# Mutating a nanobody against a C2H2-type domain-containing protein

Target, a C2H2-type domain-containing protein: MEGMTHKLRAEYGPQGPAGGVRSWHVVRDEDPATALCGRTMPDDAETRPEQEWGTGLRCCQQCGSLYMHETPHMQGSHPYS

Starting nanobody, numbered sequentially rather than by an antibody scheme: QVQLQESGGGLVQAGDSLRLSCAASGRTDDIHIAGWFRQAPGKEREFVAGIFSSNGSAHYADFVKGRFTISRDNVKNTVYLQMNSLKPEDTAVYYCAAALLYLSGNKRKREDYWGQGTQVTVSS

Co-folded model of the target and the binder:
Amino acid sequence: MEGMTHKLRAEYGPQGPAGGVRSWHVVRDEDPATALCGRTMPDDAETRPEQEWGTGLRCCQQCGSLYMHETPHMQGSHPYS
Amino acid sequence: QVQLQESGGGLVQAGDSLRLSCAASGRTDDIHIAGWFRQAPGKEREFVAGIFSSNGSAHYADFVKGRFTISRDNVKNTVYLQMNSLKPEDTAVYYCAAALLYLSGNKRKREDYWGQGTQVTVSS
């Protein structure tokens, strides 16, 4: 299976972006409207690189778990992907 | 490049415990996720447990049900899988895996590495 790419997308509280990010969710690049956990993401949700999961960001744990199921996804030894 | 070397597998009885180790060497600073997968004969490889390098957050497959614990020693660059209350259905080859993420120019690169596997056999 070709490697899948991911991003983090923001969930906001009732005050919207002005209230800050309530939680960061993992999405697939090819389907950024739906987090791995099933949450629908706002069209204008802020994004961050997947490397930032857990680096001081409040992150959805269900997304983190599901991300791990599909991330170290081996097609054999590849030097680069 | 990252090299992963597993150890700790063996033959045990149902209810016993084992601890698997995965020593990483090479460009270990780029590891984003390290974890364990397993594969029984005739089955697809399946996720067991993983740990994020950023904050040590651990995540488990549902079948683990609190029996296994993943941990990491950052000084030794080693990931452990403590397996308690082992069942015959846990019999499999256990693979250590790491996903590396880094920047090459403006592009994000991902490289996945696997160990050779260690056999765990649980008899009733």

Every structure and every effect on binding described here is a computed prediction, not a measurement.

## Step 1: G50E, R110T, D112S

Predicted binding is weaker, so the starting design remains the current lead. In that design, binder R110 hydrogen-bonds to the backbone of target M4 and T71, binder D112 rests against target P72, and binder G50 grazes target M68. The variant cannot be placed reliably, but threonine is probably too short to make arginine's bonds.

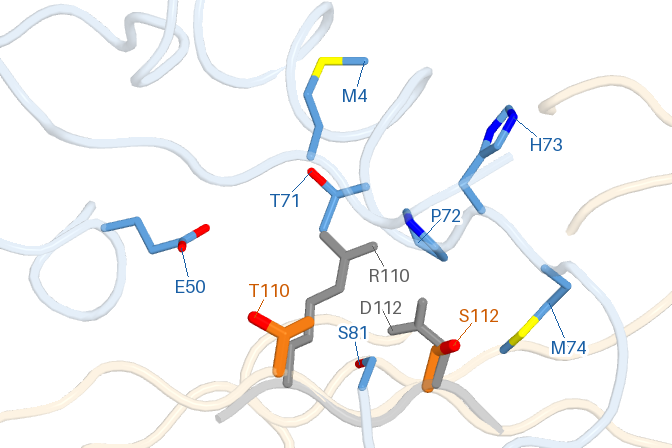
R110T and D112S overlaid on the earlier pose near target M4, T71 and P72, with old side chains gray, new ones orange and target residues blue. The close-ups each come from a single predicted structure, whose polar contacts are dashed; the discussion ignores those that don't recur across predictions.

## Step 2: I33F, N55D, K107Y

These mutations are predicted to boost binding and are carried forward. Binder F33 meets target Y67, M68 and T71 as isoleucine did, and its ring may fill that largely hydrophobic patch better. Binder D55 still touches target G54, while position 107 has no stable contact before or after. The contacts do not single out a cause.

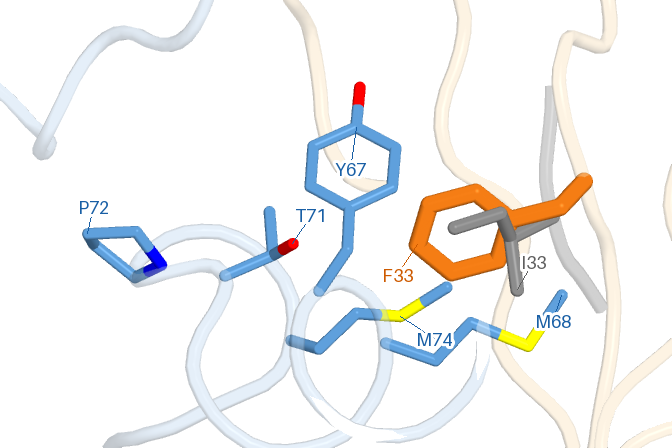
I33F beside target Y67, M68 and T71.

## Step 3: F33V, S54D, Y113F

The result is a far poorer predicted binder, with no dependable pose. Valine offers less surface than binder F33 to target Y67, M68 and T71. Aspartate puts a charge where binder S54 hydrogen-bonds to the backbone of target W53, possibly breaking that bond. Binder Y113 only brushes target Y80.

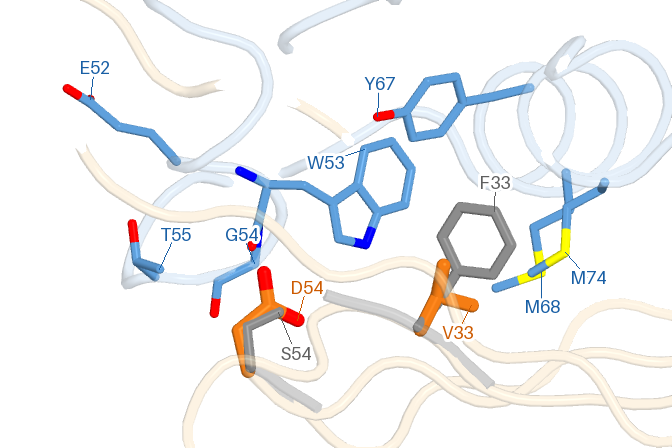
S54D and F33V overlaid on the earlier pose near target W53, G54, Y67 and M68.

## Step 4: D55F, R108Y, R110K, Y113L

Predicted binding is much weaker, and the new contacts are uncertain. In the current lead, binder R108 hydrogen-bonds to target Q51, and binder R110 to target H73 and the M4 backbone. Lysine keeps the charge but lacks arginine's broad, forked hydrogen-bonding group. That may matter, although any of the four mutations could contribute.

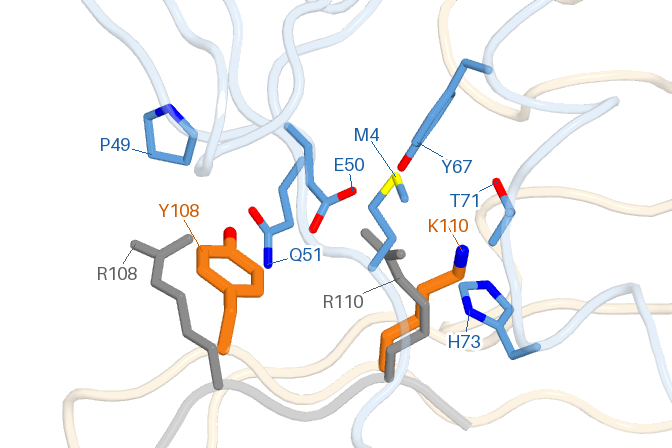
R110K and R108Y overlaid on the earlier pose near target M4, P49, Q51 and H73.

## Step 5: F33T, R110Q

This pair is predicted to diminish binding sharply, and no trustworthy pose emerges. Small, polar threonine replaces the binder ring that covers target Y67, M68 and T71. Glutamine, shorter than arginine and neutral, may fail to bridge target M4 and H73.

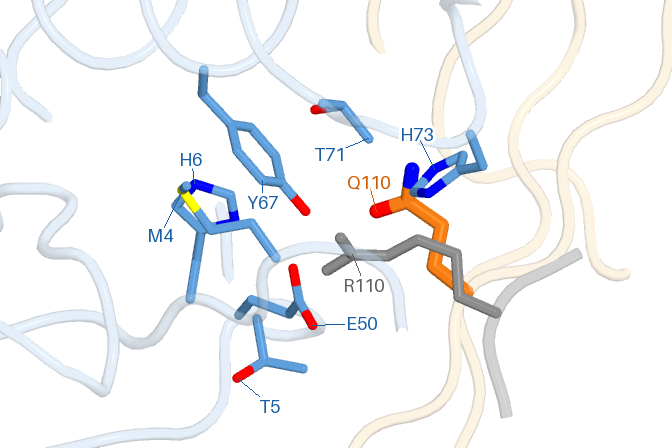
R110Q overlaid on the earlier pose near target M4, E50 and H73.

## Step 6: I51Y, F52N, R110D

Predicted binding is far weaker, leaving the placement unresolved. F52N removes a binder ring lying against target W53, G64, Y67 and M68. R110D reverses a charge near target E50, plausibly adding repulsion to lost hydrogen bonds. Binder I51 has little direct contact to lose.

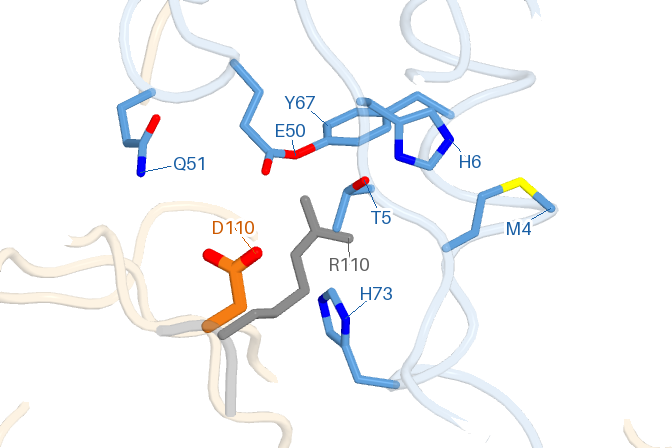
R110D overlaid on the earlier pose near target M4, H6, E50 and H73.

## Step 7: H59Y, L103Y, D112V

The variant is a better predicted binder and becomes the current lead. Binder Y59 gives up histidine's hydrogen bonds to the backbone of target Q61 and S65, but still packs there and now touches and hydrogen-bonds to target W53. Binder Y103 reaches target Q51 and Y80, where leucine had no lasting contact.

Binder V112 trades a hydrogen bond to the target H73 backbone for packing against target P72 and Q75, and its own backbone bonds to Q75. The pose shifts too, so the gain may reflect broader packing at several sites.

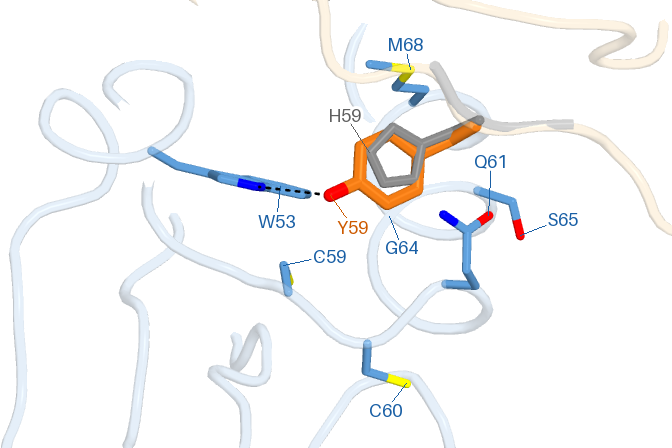
H59Y among target W53, Q61, G64, S65 and M68, with the old binder overlaid on the new pose.

## Step 8: S54Y, Y103H, N106I

Together these are predicted to diminish binding. Binder Y54 lies against target G54 and T55 but loses serine's hydrogen bond to the G54 backbone. Binder H103 bonds to target Y80 yet no longer covers target Q51. Either loss could count, whereas binder I106 preserves the backbone bond to target Y80.

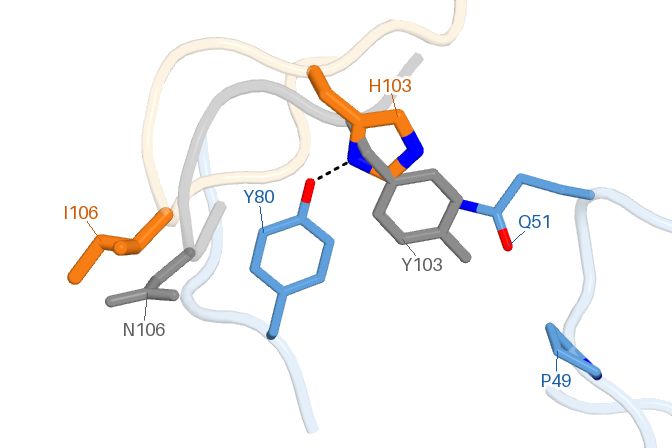
Y103H and N106I near target P49, Q51 and Y80.

## Step 9: F33Y, Y103D

Predicted binding is much weaker, and the nanobody adopts a different pose. Binder residue 33 leaves target Y67, M68 and T71 for target Q15 through A18, and binder D103 holds no stable contact. The added hydroxyl may suit the original hydrophobic patch poorly, or losing the ring at 103 may loosen CDR3.

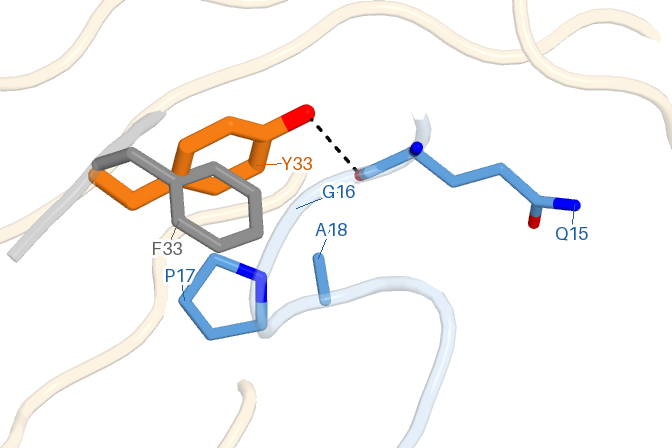
F33Y near target Q15, G16, P17 and A18, with the old binder overlaid on the new pose.

## Step 10: H32F, A58T, A99L

Predicted binding is stronger, and all three mutations are kept. Binder F32 forfeits histidine's hydrogen bonds to target W53 and Y67, instead pressing against both and target Q51. Binder L99 reaches target T71 and P72, where alanine had no steady contact. Added nonpolar packing seems to outweigh the lost bonds, including one from binder position 58 to target Q61.

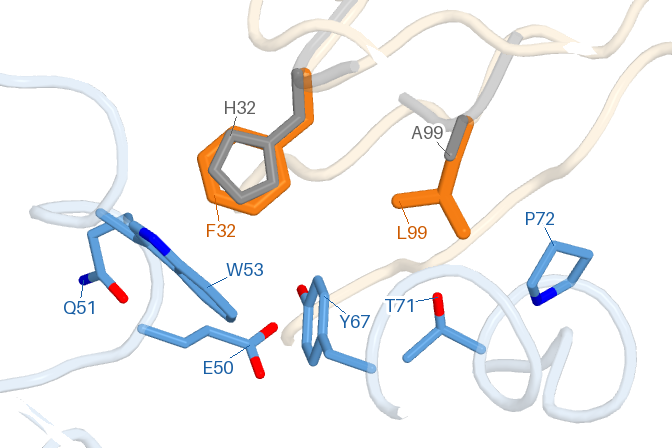
H32F and A99L with target Q51, W53, Y67, T71 and P72.

## Step 11: I51K, Y59W

This is a much poorer predicted binder. Binder W59 adds contact with target C59 and C60 but loses the hydrogen bond to target W53, and binder F32, F52 and L99 each lose some packing. The bulkier ring may unseat them. Binder K51 hardly meets target M68, so any harm from it is probably indirect.

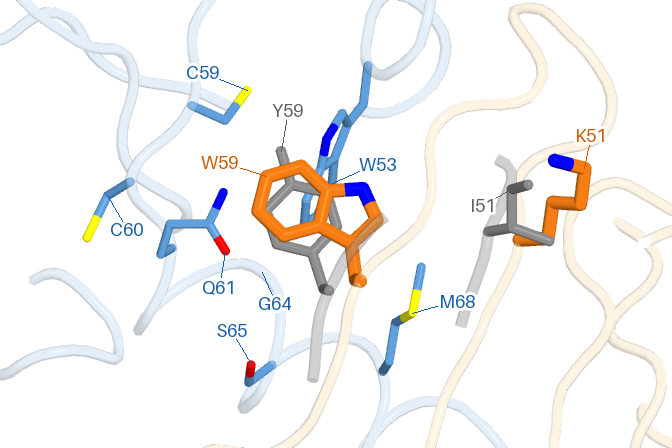
Y59W and I51K near target W53, C59, C60 and M68.

## Step 12: D29S, F52M, N106G

The combination is predicted to diminish binding greatly. In a different pose, binder residue 52 abandons target W53, G54 and M68 for target P17 and D44. Binder positions 29 and 106 lack stable contacts in both designs, so the contacts leave the cause of the move unclear.

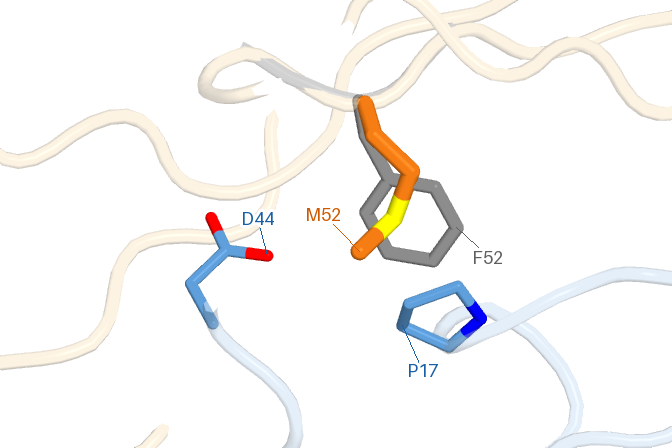
F52M near target P17 and D44, with the old binder overlaid on the new pose.

## Step 13: Y59H, S104E, V112K

Predicted binding is far weaker, without a reliable pose. Y59H removes the binder tyrosine that bonds to target W53, and V112K puts a long, charged side chain where valine fits against target P72 and Q75. Both are plausible costs; binder S104 has no persistent contact to lose.

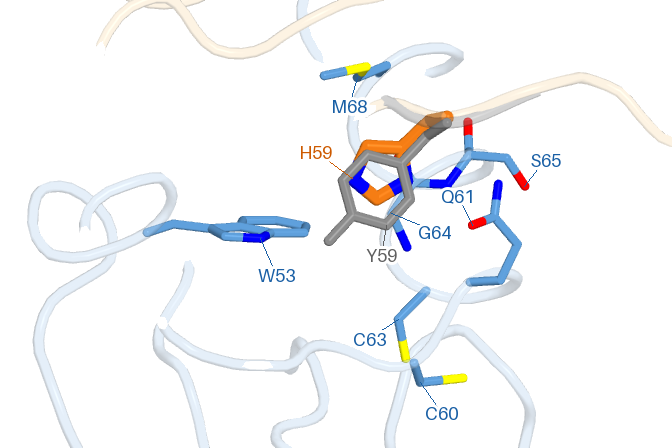
Y59H overlaid on the earlier pose near target W53, Q61 and M68.

## Step 14: D30S, F52M, S54G, N106G

These mutations are predicted to boost binding, giving a new current lead. Binder M52 retains phenylalanine's contacts with target W53, G54 and M68. Binder G106 gains a backbone-to-backbone bond with target Y80, perhaps helped by glycine's flexibility. S54G loses a hydrogen bond to target G54, and binder position 30 remains without steady contact.

F52M and N106G also appear in step 12, so their effect evidently depends on the accompanying mutations.

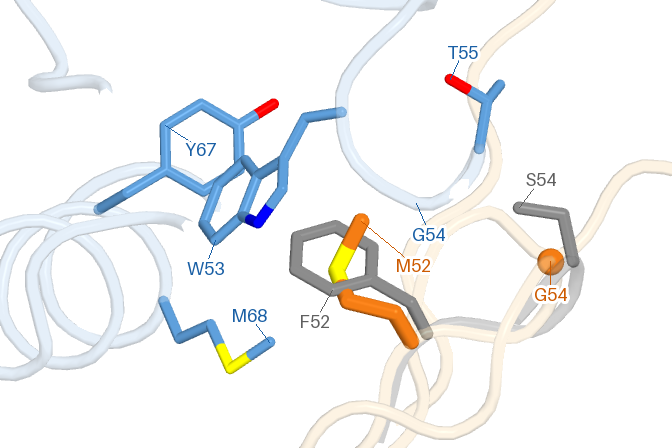
F52M and S54G beside target W53, G54 and M68.

## Step 15: D55Q, R108Q

The pair makes a better predicted binder and is carried forward. Binder Q55 keeps its backbone bond to target G54 and rests against target T55 and G56, losing aspartate's bond to G56. Binder Q108 keeps its backbone pairing with target H78 and swaps a bond to target M4 for one to target E50, plus packing against target T5 and Y80. Neutral amides may fit these sites better, though neither is tested alone.

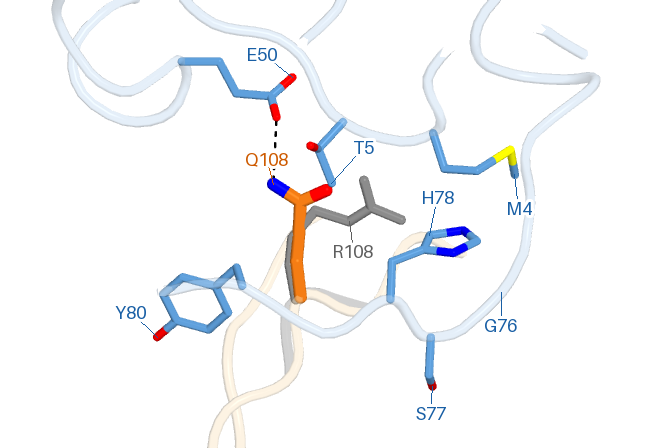
R108Q among target M4, T5, E50, H78 and Y80.

## Step 16: F32N, Y103W, Y107L

Predicted binding is much weaker. Binder F32 spans target E50, Q51, W53 and Y67, whereas asparagine merely skims Y67. Binder W103 keeps target Y80 but loses the packing and hydrogen bond with target Q51, and binder L107 lets go of target P79. Reduced coverage at these sites probably adds up.

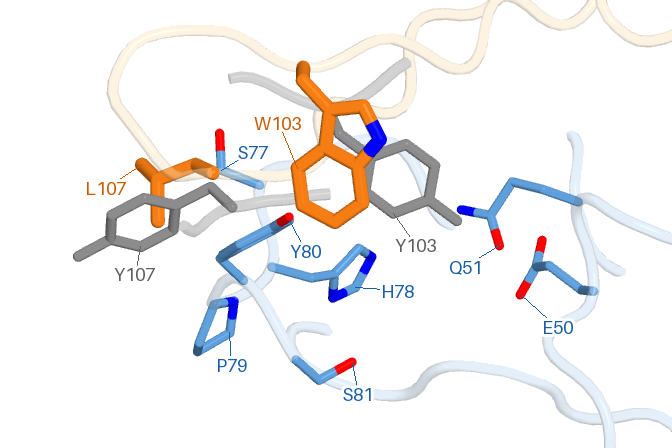
Y107L and Y103W near target Q51, S77, H78, P79 and Y80.

## Step 17: F32W, L99I, Y103L

The set is predicted to diminish binding severely, and the pose is undetermined. Tryptophan may crowd the site between target Q51, W53 and Y67, while isoleucine's earlier branching may fit target T71 and P72 less well. Leucine cannot reproduce the side-chain hydrogen bond available between binder Y103 and target Q51.

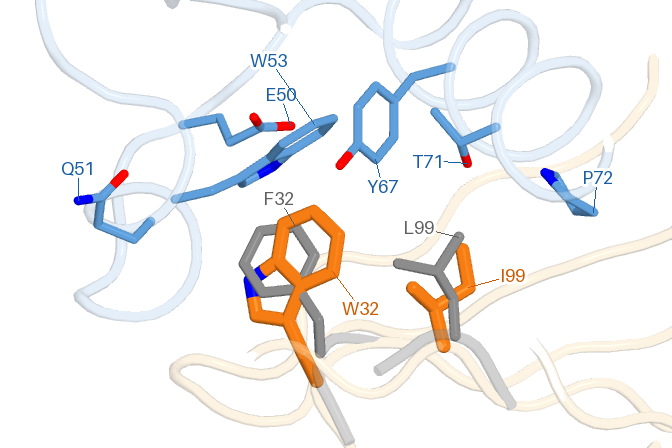
F32W and L99I overlaid on the earlier pose near target W53, Y67, T71 and P72.

## What this target wants from a binder

The step 15 design is the best overall, with a confidently modelled interface and far stronger predicted binding than the start. It carries D30S, H32F, I33F, F52M, S54G, N55Q, A58T, H59Y, A99L, L103Y, N106G, K107Y, R108Q and D112V.

Final sequence: QVQLQESGGGLVQAGDSLRLSCAASGRTDSIFFAGWFRQAPGKEREFVAGIMSGQGSTYYADFVKGRFTISRDNVKNTVYLQMNSLKPEDTAVYYCAALLLYYSGGYQKREVYWGQGTQVTVSS

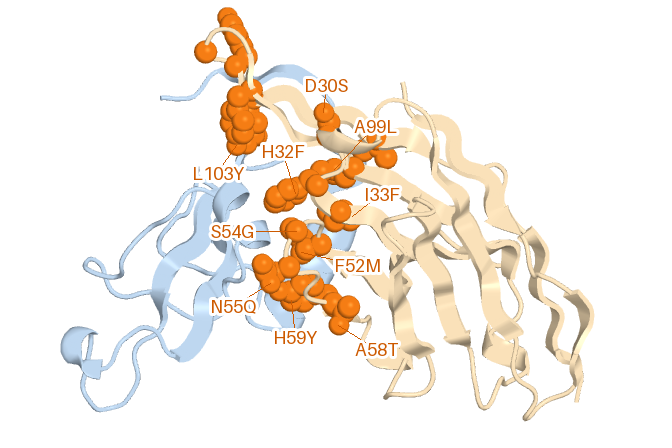
The final complex, with the target pale blue, the binder pale orange and side chains that differ from the start as orange spheres.

The predictions favor hydrophobic coverage of the target's helical surface. Binder F32, F33, F47 and M52 collectively cover target W53, Y67 and M68, while binder F37, L99, V112 and W114 surround target P72. Tyrosine is favored at binder positions 59 and 103, where it both packs and hydrogen-bonds, to target W53 and Q51 respectively.

They also favor a CDR3 that follows the target's C-terminal strand. Binder G106, Q108 and R110 pair backbones with target Y80, H78 and G76, and binder Y107 packs alongside. The long, positive R110 also reaches target M4 and H6 and forms a salt bridge with target E50.

The predictions argue against replacing binder R110, shrinking F32 or F33 or making them polar, dropping the tyrosines at 59 and 103, putting tryptophan at 32, 59 or 103, and placing lysine at 112. Because every step changes several residues, each of these preferences remains an inference.